User: The target is bacterial Archease.

Target sequence: MEKKYEVLPTTADVGLIAYGEDLITLFKNAAEGMFDLVAEMENVKPEKEEIVDITSPNLEELLVAWLNEMILLFDARWFLAKEYDITELSEKHLKAVVKGETYNAERHAIKTGIKGATYHKLEVKKMDGLWRAQVIFDV

Starting binder sequence: NDEEILEKLIDEMIKVGEKILKEFMKIKGVSEDDEEFKKVMMDFFKRVVKSYFEGLYDNGLFNPENILKAVIKIIESFLRYLESYYEYRKEKQ

This is the structural model for those sequences.
Amino acid sequence: MEKKYEVLPTTADVGLIAYGEDLITLFKNAAEGMFDLVAEMENVKPEKEEIVDITSPNLEELLVAWLNEMILLFDARWFLAKEYDITELSEKHLKAVVKGETYNAERHAIKTGIKGATYHKLEVKKMDGLWRAQVIFDV
Amino acid sequence: NDEEILEKLIDEMIKVGEKILKEFMKIKGVSEDDEEFKKVMMDFFKRVVKSYFEGLYDNGLFNPENILKAVIKIIESFLRYLESYYEYRKEKQ
Repeated sequence: MEKKYEVLPTTADVGLIAYGEDLITLFKNAAEGMFDLVAEMENVKPEKEEIVDITSPNLEELLVAWLNEMILLFDARWFLAKEYDITELSEKHLKAVVKGETYNAERHAIKTGIKGATYHKLEVKKMDGLWRAQVIFDV
Repeated sequence: NDEEILEKLIDEMIKVGEKILKEFMKIKGVSEDDEEFKKVMMDFFKRVVKSYFEGLYDNGLFNPENILKAVIKIIESFLRYLESYYEYRKEKQ
């Protein structure tokens, strides 16, 4: 599997389609794809840690909660998430150690502002042994 | 002290979120007994409030101007999430 995600353009917002051989990989690739929309991630170093522990009623809503938690780390704390150690993942619970660093204007270039991951046309499904998720962001 | 102000401001914002959620559910016809709707929305709101205010406090930016900007962002975020979640729940029913 070579493709981790792809951009899904819309008229007013931007979408992402993420892939993974398992759910942990799917969630990691979704977050990575989202941050690639936000900033040039090549120069982000995994030097600081943030703990994520979230619950949700089901898998689709859990993905949205996960992405919004990543957006919140950036919006509220200027944290650019680079590496994801997801230690627990079920349909209703996710626990992770996320590694990255604080935005630095001399090293990091910002691309797109994302206001939030939405529930619009939200989809998480497994097809032919591959997980696929579609998320629309409010920009 | 500043820590007491931080905690009080978080508590007051949570109360504001509860009022907004109650009115939104009433206007949209979401049952008061829909505990899942309330939990999902309040869990989101509490995380957003704490992250913004604690982020300002931890970085030495906890002043009136930045607090007001954060309040605006918090409320805007909550209203977008409320509308999106309401539509999602409606489509699933």

All structures and binding effects here are computed estimates, which only experiments could confirm.

What does the binder swap Val48Ala do?

Expert: Val48, on the binder's second helix, rests against target Leu72. With alanine, the design ranks about the same, so the starting design remains the running best. Ala48 still reaches Leu72, and binder Glu54 gains a salt bridge to target Arg77. Valine's extra bulk appears dispensable.

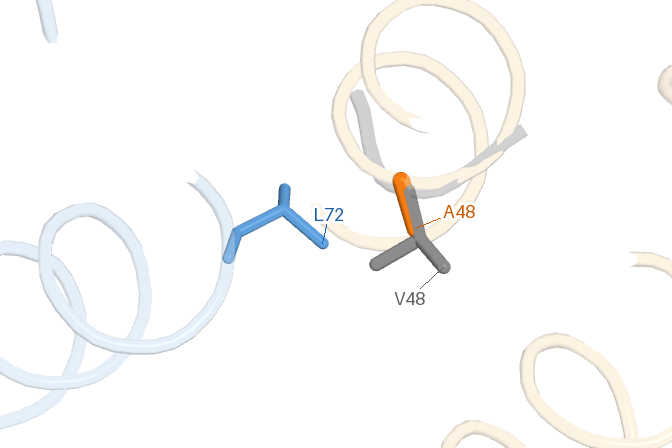
Val48Ala beside target Leu72, with the old side chain gray, the new one orange and target residues blue. Here and below, any dashes link polar atoms that lie close in one sampled model; the text counts only contacts that most of the models share.

User: What about Arg80Val+Tyr85Val?

Expert: Both sit on the binder's third helix. Arg80 lies against target Lys115, hydrogen-bonds to its backbone and forms a salt bridge with Asp138. Tyr85 hydrogen-bonds to target Glu61 and packs against it and Tyr119. The pair ranks lower and is dropped. Val80 only grazes Asp138, and Val85 keeps just Tyr119. Short, nonpolar valines cannot replace those polar links, which probably explains the decline, though either swap could be responsible.

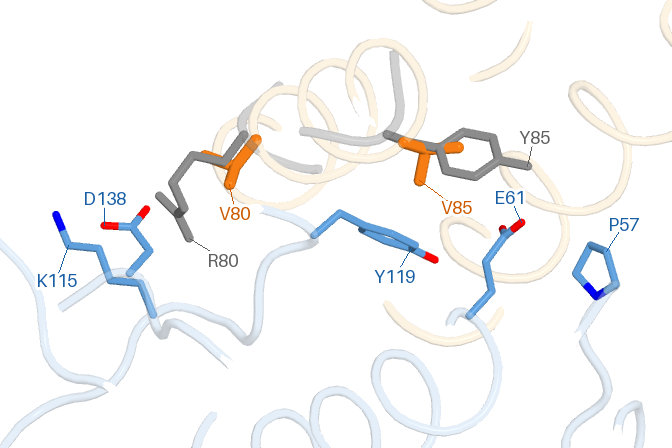
Arg80Val+Tyr85Val with target Glu61, Lys115, Tyr119 and Asp138.

User: How does Gly55Gln fare?

Expert: Gly55, in the binder's second helix, brushes target Ala76 and Arg77. The ranking hardly moves, and glycine stays. Gln55 packs against both residues, and binder Ser51 gains a hydrogen bond to Arg77, but binder Asp58 loses its salt bridge to that arginine. The gains and the loss may cancel.

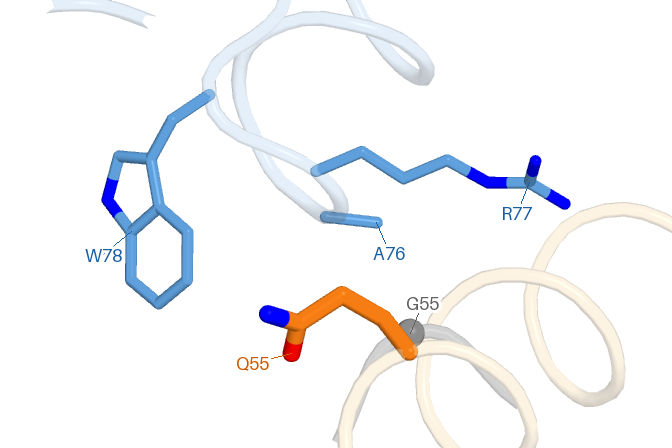
Gly55Gln near target Ala76, Arg77 and Trp78.

User: And Phe45His?

Expert: Phe45 is on the same helix and has no stable contact with the target. This design ranks higher and becomes the running best. His45 has no stable contact either, so the interface offers no explanation. The smaller, more polar ring might affect how the binder's own helices sit together.

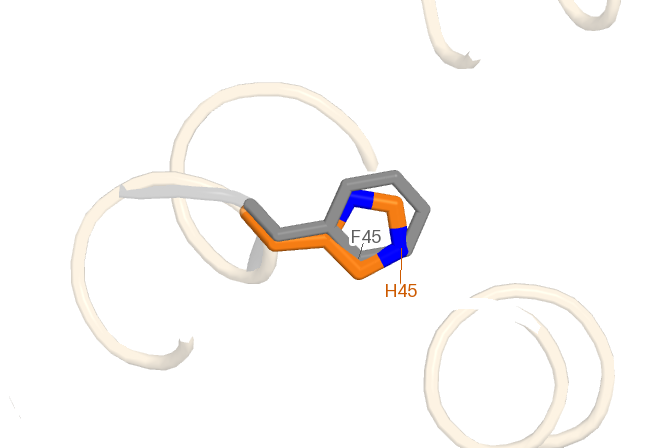
Phe45His, with no target residue close enough to draw.

User: What happens with Asp43Ser+Tyr85Phe?

Expert: Asp43, on the binder's second helix, skims target Thr55, while Tyr85 has its hydrogen bond to target Glu61 and packs against Glu61 and Tyr119. The design ranks far lower, and neither swap is kept. Ser43 loses touch with the target. Phe85 preserves the packing but lacks the hydroxyl for the hydrogen bond. That is a plausible cause, but removing the charge at position 43 could also matter.

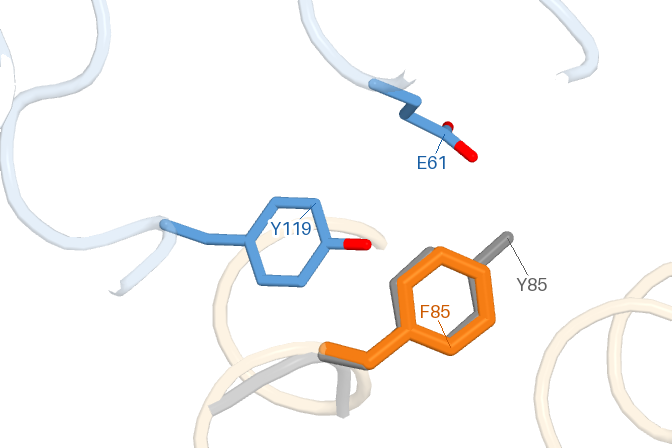
Tyr85Phe with target Glu61 and Tyr119.

User: What does Pro64Glu do?

Expert: Pro64, in the binder's third helix, makes no lasting target contact. The swap leaves the ranking about level and is set aside. Glu64 makes none either, so its charge has no evident partner on the target.

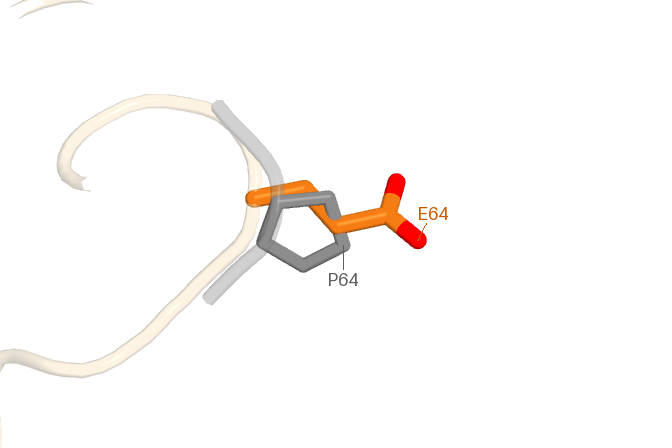
Pro64Glu, with no target residue within drawing range.

User: How about Ser51Gly?

Expert: Ser51, on the binder's second helix, leans on target Leu72. Glycine ranks higher and joins His45 in the running best. Gly51 only lightly touches Leu72 and Ala76, while binder Phe44 regains the packing on target Asn68 that it has in the starting design. Glycine usually costs helix stability, but removing the side chain may let this helix settle better against the target.

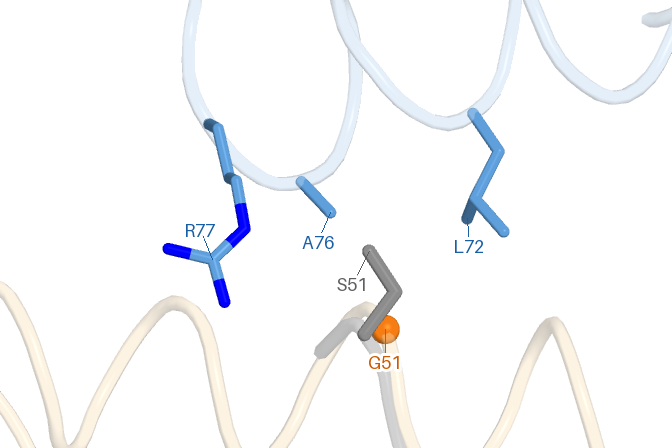
Ser51Gly facing target Leu72, Ala76 and Arg77.

User: What comes of Val48Asn?

Expert: In the running best, binder Val48 just grazes target Leu72. Asparagine ranks about the same, so valine stays. Asn48 grazes Leu72 too; binder Tyr52 adds a hydrogen bond to target Asp75, and binder Ser84 packs against target Tyr119. With both alanine and asparagine tolerated, position 48 seems to contribute little.

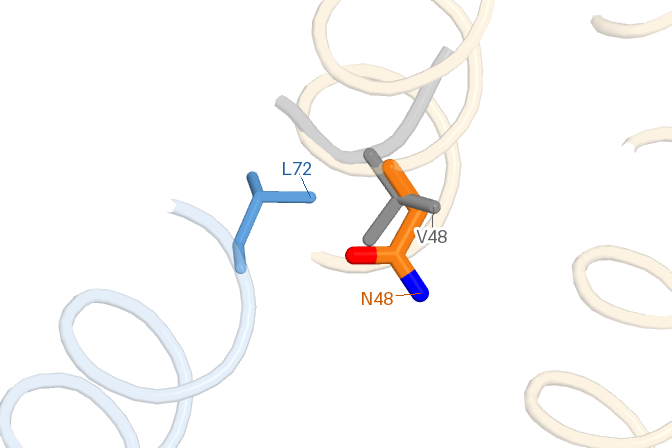
Val48Asn next to target Leu72.

User: And Gly51Leu+Arg80Tyr?

Expert: Binder Gly51 sits lightly against target Leu72 and Ala76, and binder Arg80 packs on target Lys115 and pairs with Asp138. This round ranks far lower and is discarded. Leu51 presses against target Leu72, Leu73, Ala76 and Arg77, while Tyr80 lies against Thr118 and Asp138 with no salt bridge. Binder Ser84 gains packing on target Tyr119, but binder Phe44 leaves target Asn68. Leucine may wedge the helix away, the lost charge pair may be costly, or both. More contact need not mean stronger predicted binding.

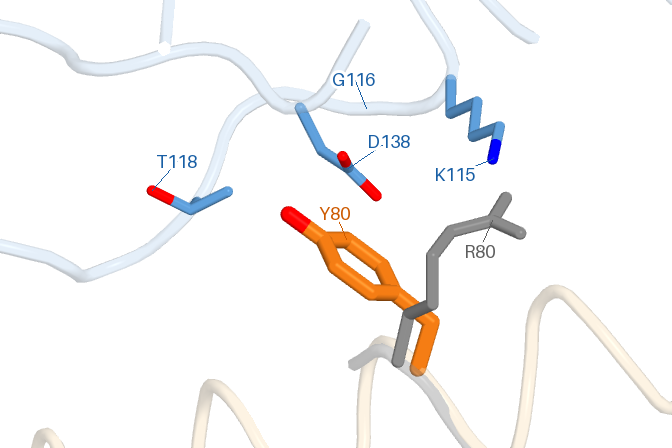
Arg80Tyr with target Lys115, Thr118 and Asp138.

User: What about Ser84Glu+Tyr85Ile?

Expert: On the binder's third helix, Ser84 hydrogen-bonds to the backbone of target Tyr119, and Tyr85 packs against Glu61 and Tyr119. Together the swaps rank far lower, leaving the running best unchanged. Glu84 rests on target Thr118 without the backbone bond, and Ile85 holds only Tyr119. Binder Arg89 gains a salt bridge to target Glu61, and binder Glu36 is no longer near that like charge, but binder Phe44 loses target Asn68. Serine's short reach and tyrosine's broad ring probably suit this spot, though their separate roles are unresolved.

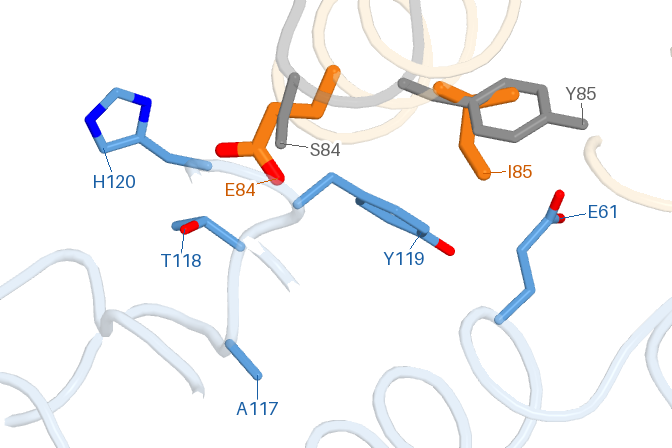
Ser84Glu+Tyr85Ile with target Glu61, Thr118 and Tyr119.

User: Does Asp33Asn change anything?

Expert: Asp33 lies in a binder loop, without steady target contact. The ranking is essentially unchanged, and aspartate stays. Asn33 also stays clear of the target, so this charge seems unimportant.

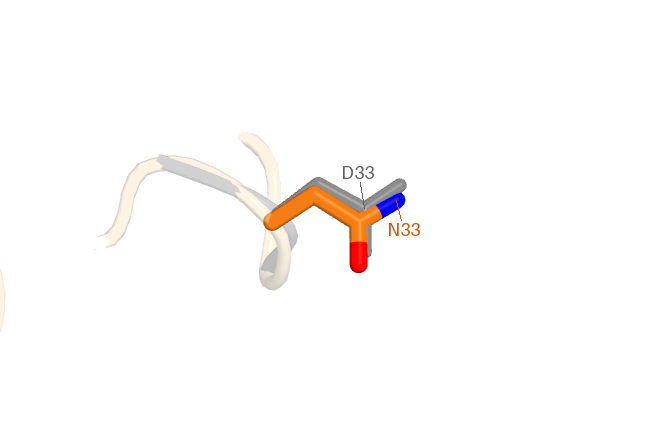
Asp33Asn, with no target residue near enough to show.

User: What is the effect of Val71Ile?

Expert: Val71, in the binder's third helix, has no regular contact with the target. Isoleucine ranks about level and is not adopted. Ile71 makes no contact either, although binder Ser84 picks up packing on target Tyr119. The binder seems to absorb the extra carbon easily.

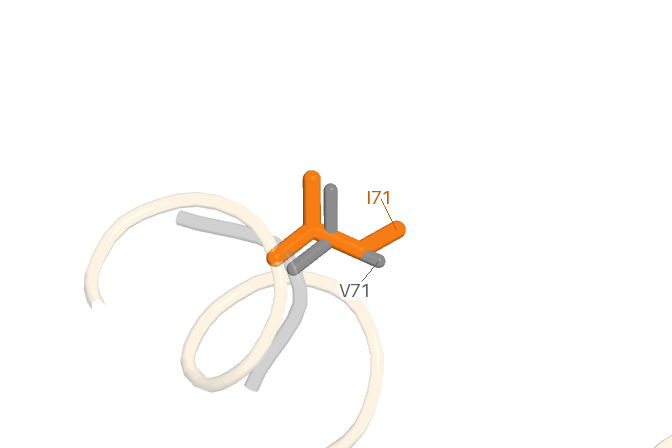
Val71Ile, with no target residue close enough to appear.

User: How does Val40Phe+Phe44Gln turn out?

Expert: On the binder's second helix, Val40 packs against target Pro57 and Phe44 against target Asn68. The combination ranks lower and is left behind. Phe40 spreads across target Ser56, Pro57, Glu61, Ala65 and Tyr119, while Gln44 hardly reaches Asn68. Binder Tyr81 shifts to Asn68, giving up its hydrogen bond and packing with Tyr119, and binder Glu36 is no longer close to Glu61. The new ring may crowd its neighbors, or glutamine may cover the target less well than phenylalanine.

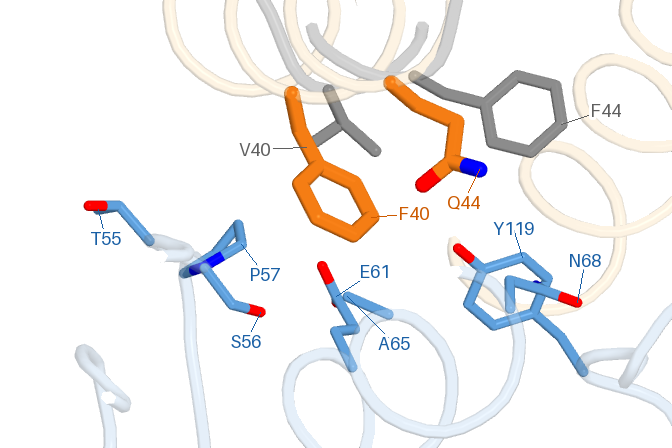
Val40Phe+Phe44Gln with target Pro57, Glu61, Ala65, Asn68 and Tyr119.

User: And Arg47Gln?

Expert: Arg47, on the binder's second helix, lies along target Ile54 and forms a salt bridge with Glu69. Glutamine ranks lower, so arginine stays. Gln47 only brushes target Glu69 and Leu72. Shorter and uncharged, it loses both the packing and the salt bridge, and since this swap comes alone, it is good evidence that a long, positive side chain suits the position.

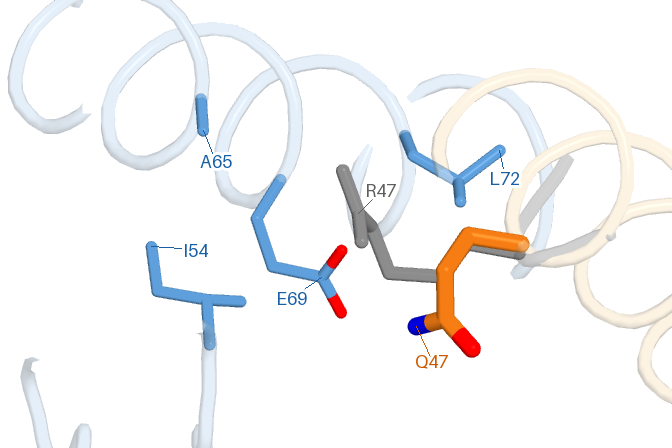
Arg47Gln with target Ile54, Glu69 and Leu72.

User: What does Ser31Asp do?

Expert: Ser31 is a binder loop residue with no persistent target contact. The design ranks much as before, and the swap is not kept. Asp31 finds no target partner, which fits the lack of effect.

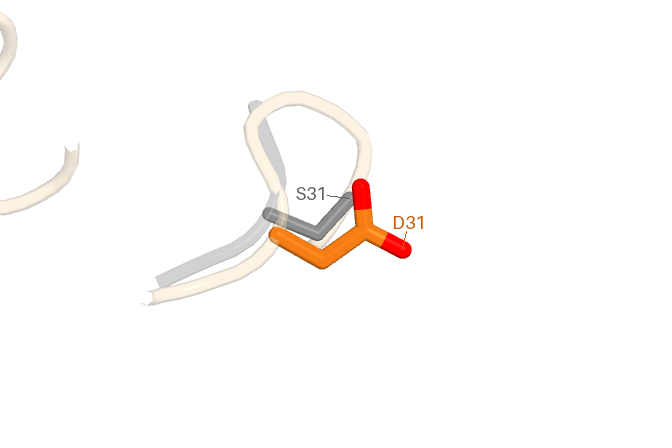
Ser31Asp, with no target residue in drawing range.

User: What about Ser77Ala+Tyr81Asp?

Expert: Both are on the binder's third helix. Ser77 has no steady target contact, while Tyr81 packs against target Tyr119 and hydrogen-bonds to it. The pair ranks higher and enters the running best. Ala77 remains out of contact, and Asp81 only grazes target Asn68, Ala117 and Tyr119, so the contacts do not explain the gain. Alanine may stabilize the helix, or losing the large ring may ease crowding, but neither swap is tested alone.

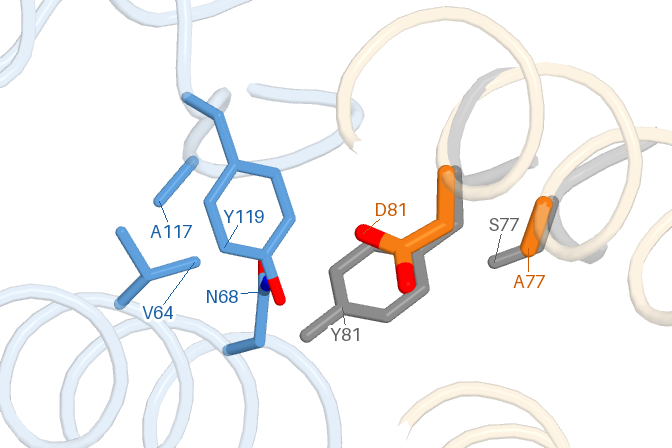
Ser77Ala+Tyr81Asp with target Val64, Asn68, Ala117 and Tyr119.

User: How does Pro64Glu fare on this running best?

Expert: Binder Pro64 still has no lasting contact with the target. Once more the ranking is about the same, and proline stays. Glu64 also remains out of contact, suggesting that the position tolerates either residue.

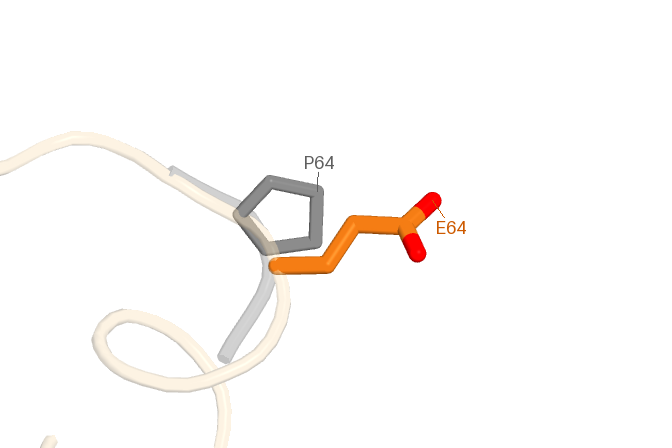
Pro64Glu in the updated binder, with no target residue close enough to draw.

User: Which design is best overall, and what does this target want from a binder?

Expert: The best carries Phe45His+Ser51Gly+Ser77Ala+Tyr81Asp. It ranks far higher than the start, and its interface is predicted with confidence.

Final binder sequence: NDEEILEKLIDEMIKVGEKILKEFMKIKGVSEDDEEFKKVMMDFHKRVVKGYFEGLYDNGLFNPENILKAVIKIIEAFLRDLESYYEYRKEKQ

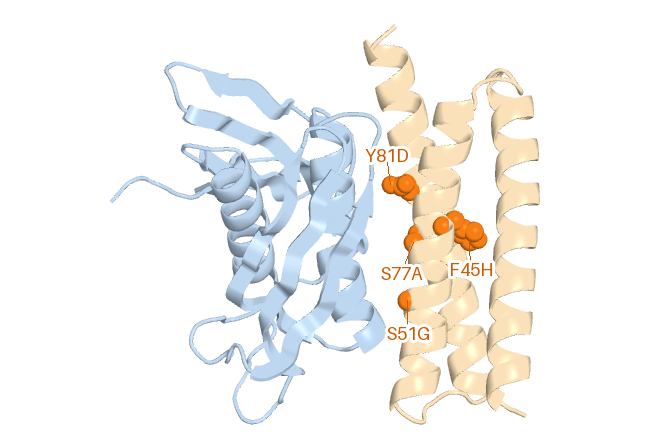
The final complex, with the target pale blue, the binder pale orange and side chains that differ from the start as orange spheres.

The predictions favor long, positive side chains facing the target's acidic residues: binder Arg47 at Glu69 and binder Arg80 at Asp138. They also favor small Ser84 at the backbone of target Tyr119, and Tyr85, whose ring covers target Glu61 and Tyr119 while its hydroxyl bonds to Glu61. Arg47 has the clearest support, since the others are changed only in pairs.

Nonpolar packing comes from binder Val40 on target Pro57, Phe44 on Asn68, and Tyr52 on Leu72, Asp75 and Ala76. Binder Asp58 pairs with target Arg77, while binder Tyr88 and Lys92 engage target Glu60. Positions 52, 58, 88 and 92 are never varied, so their importance is inferred from structure alone.

Glycine is favored at binder position 51, as are histidine at 45 and Ala77 with Asp81, although the reasons are uncertain. The swaps at 31, 33, 48, 55, 64 and 71 make little difference. The predictions argue against removing the charge at 47 or 80, replacing Ser84 or Tyr85, and adding bulk at 40 or 51, with the caveat that all but the first warning rest on paired swaps.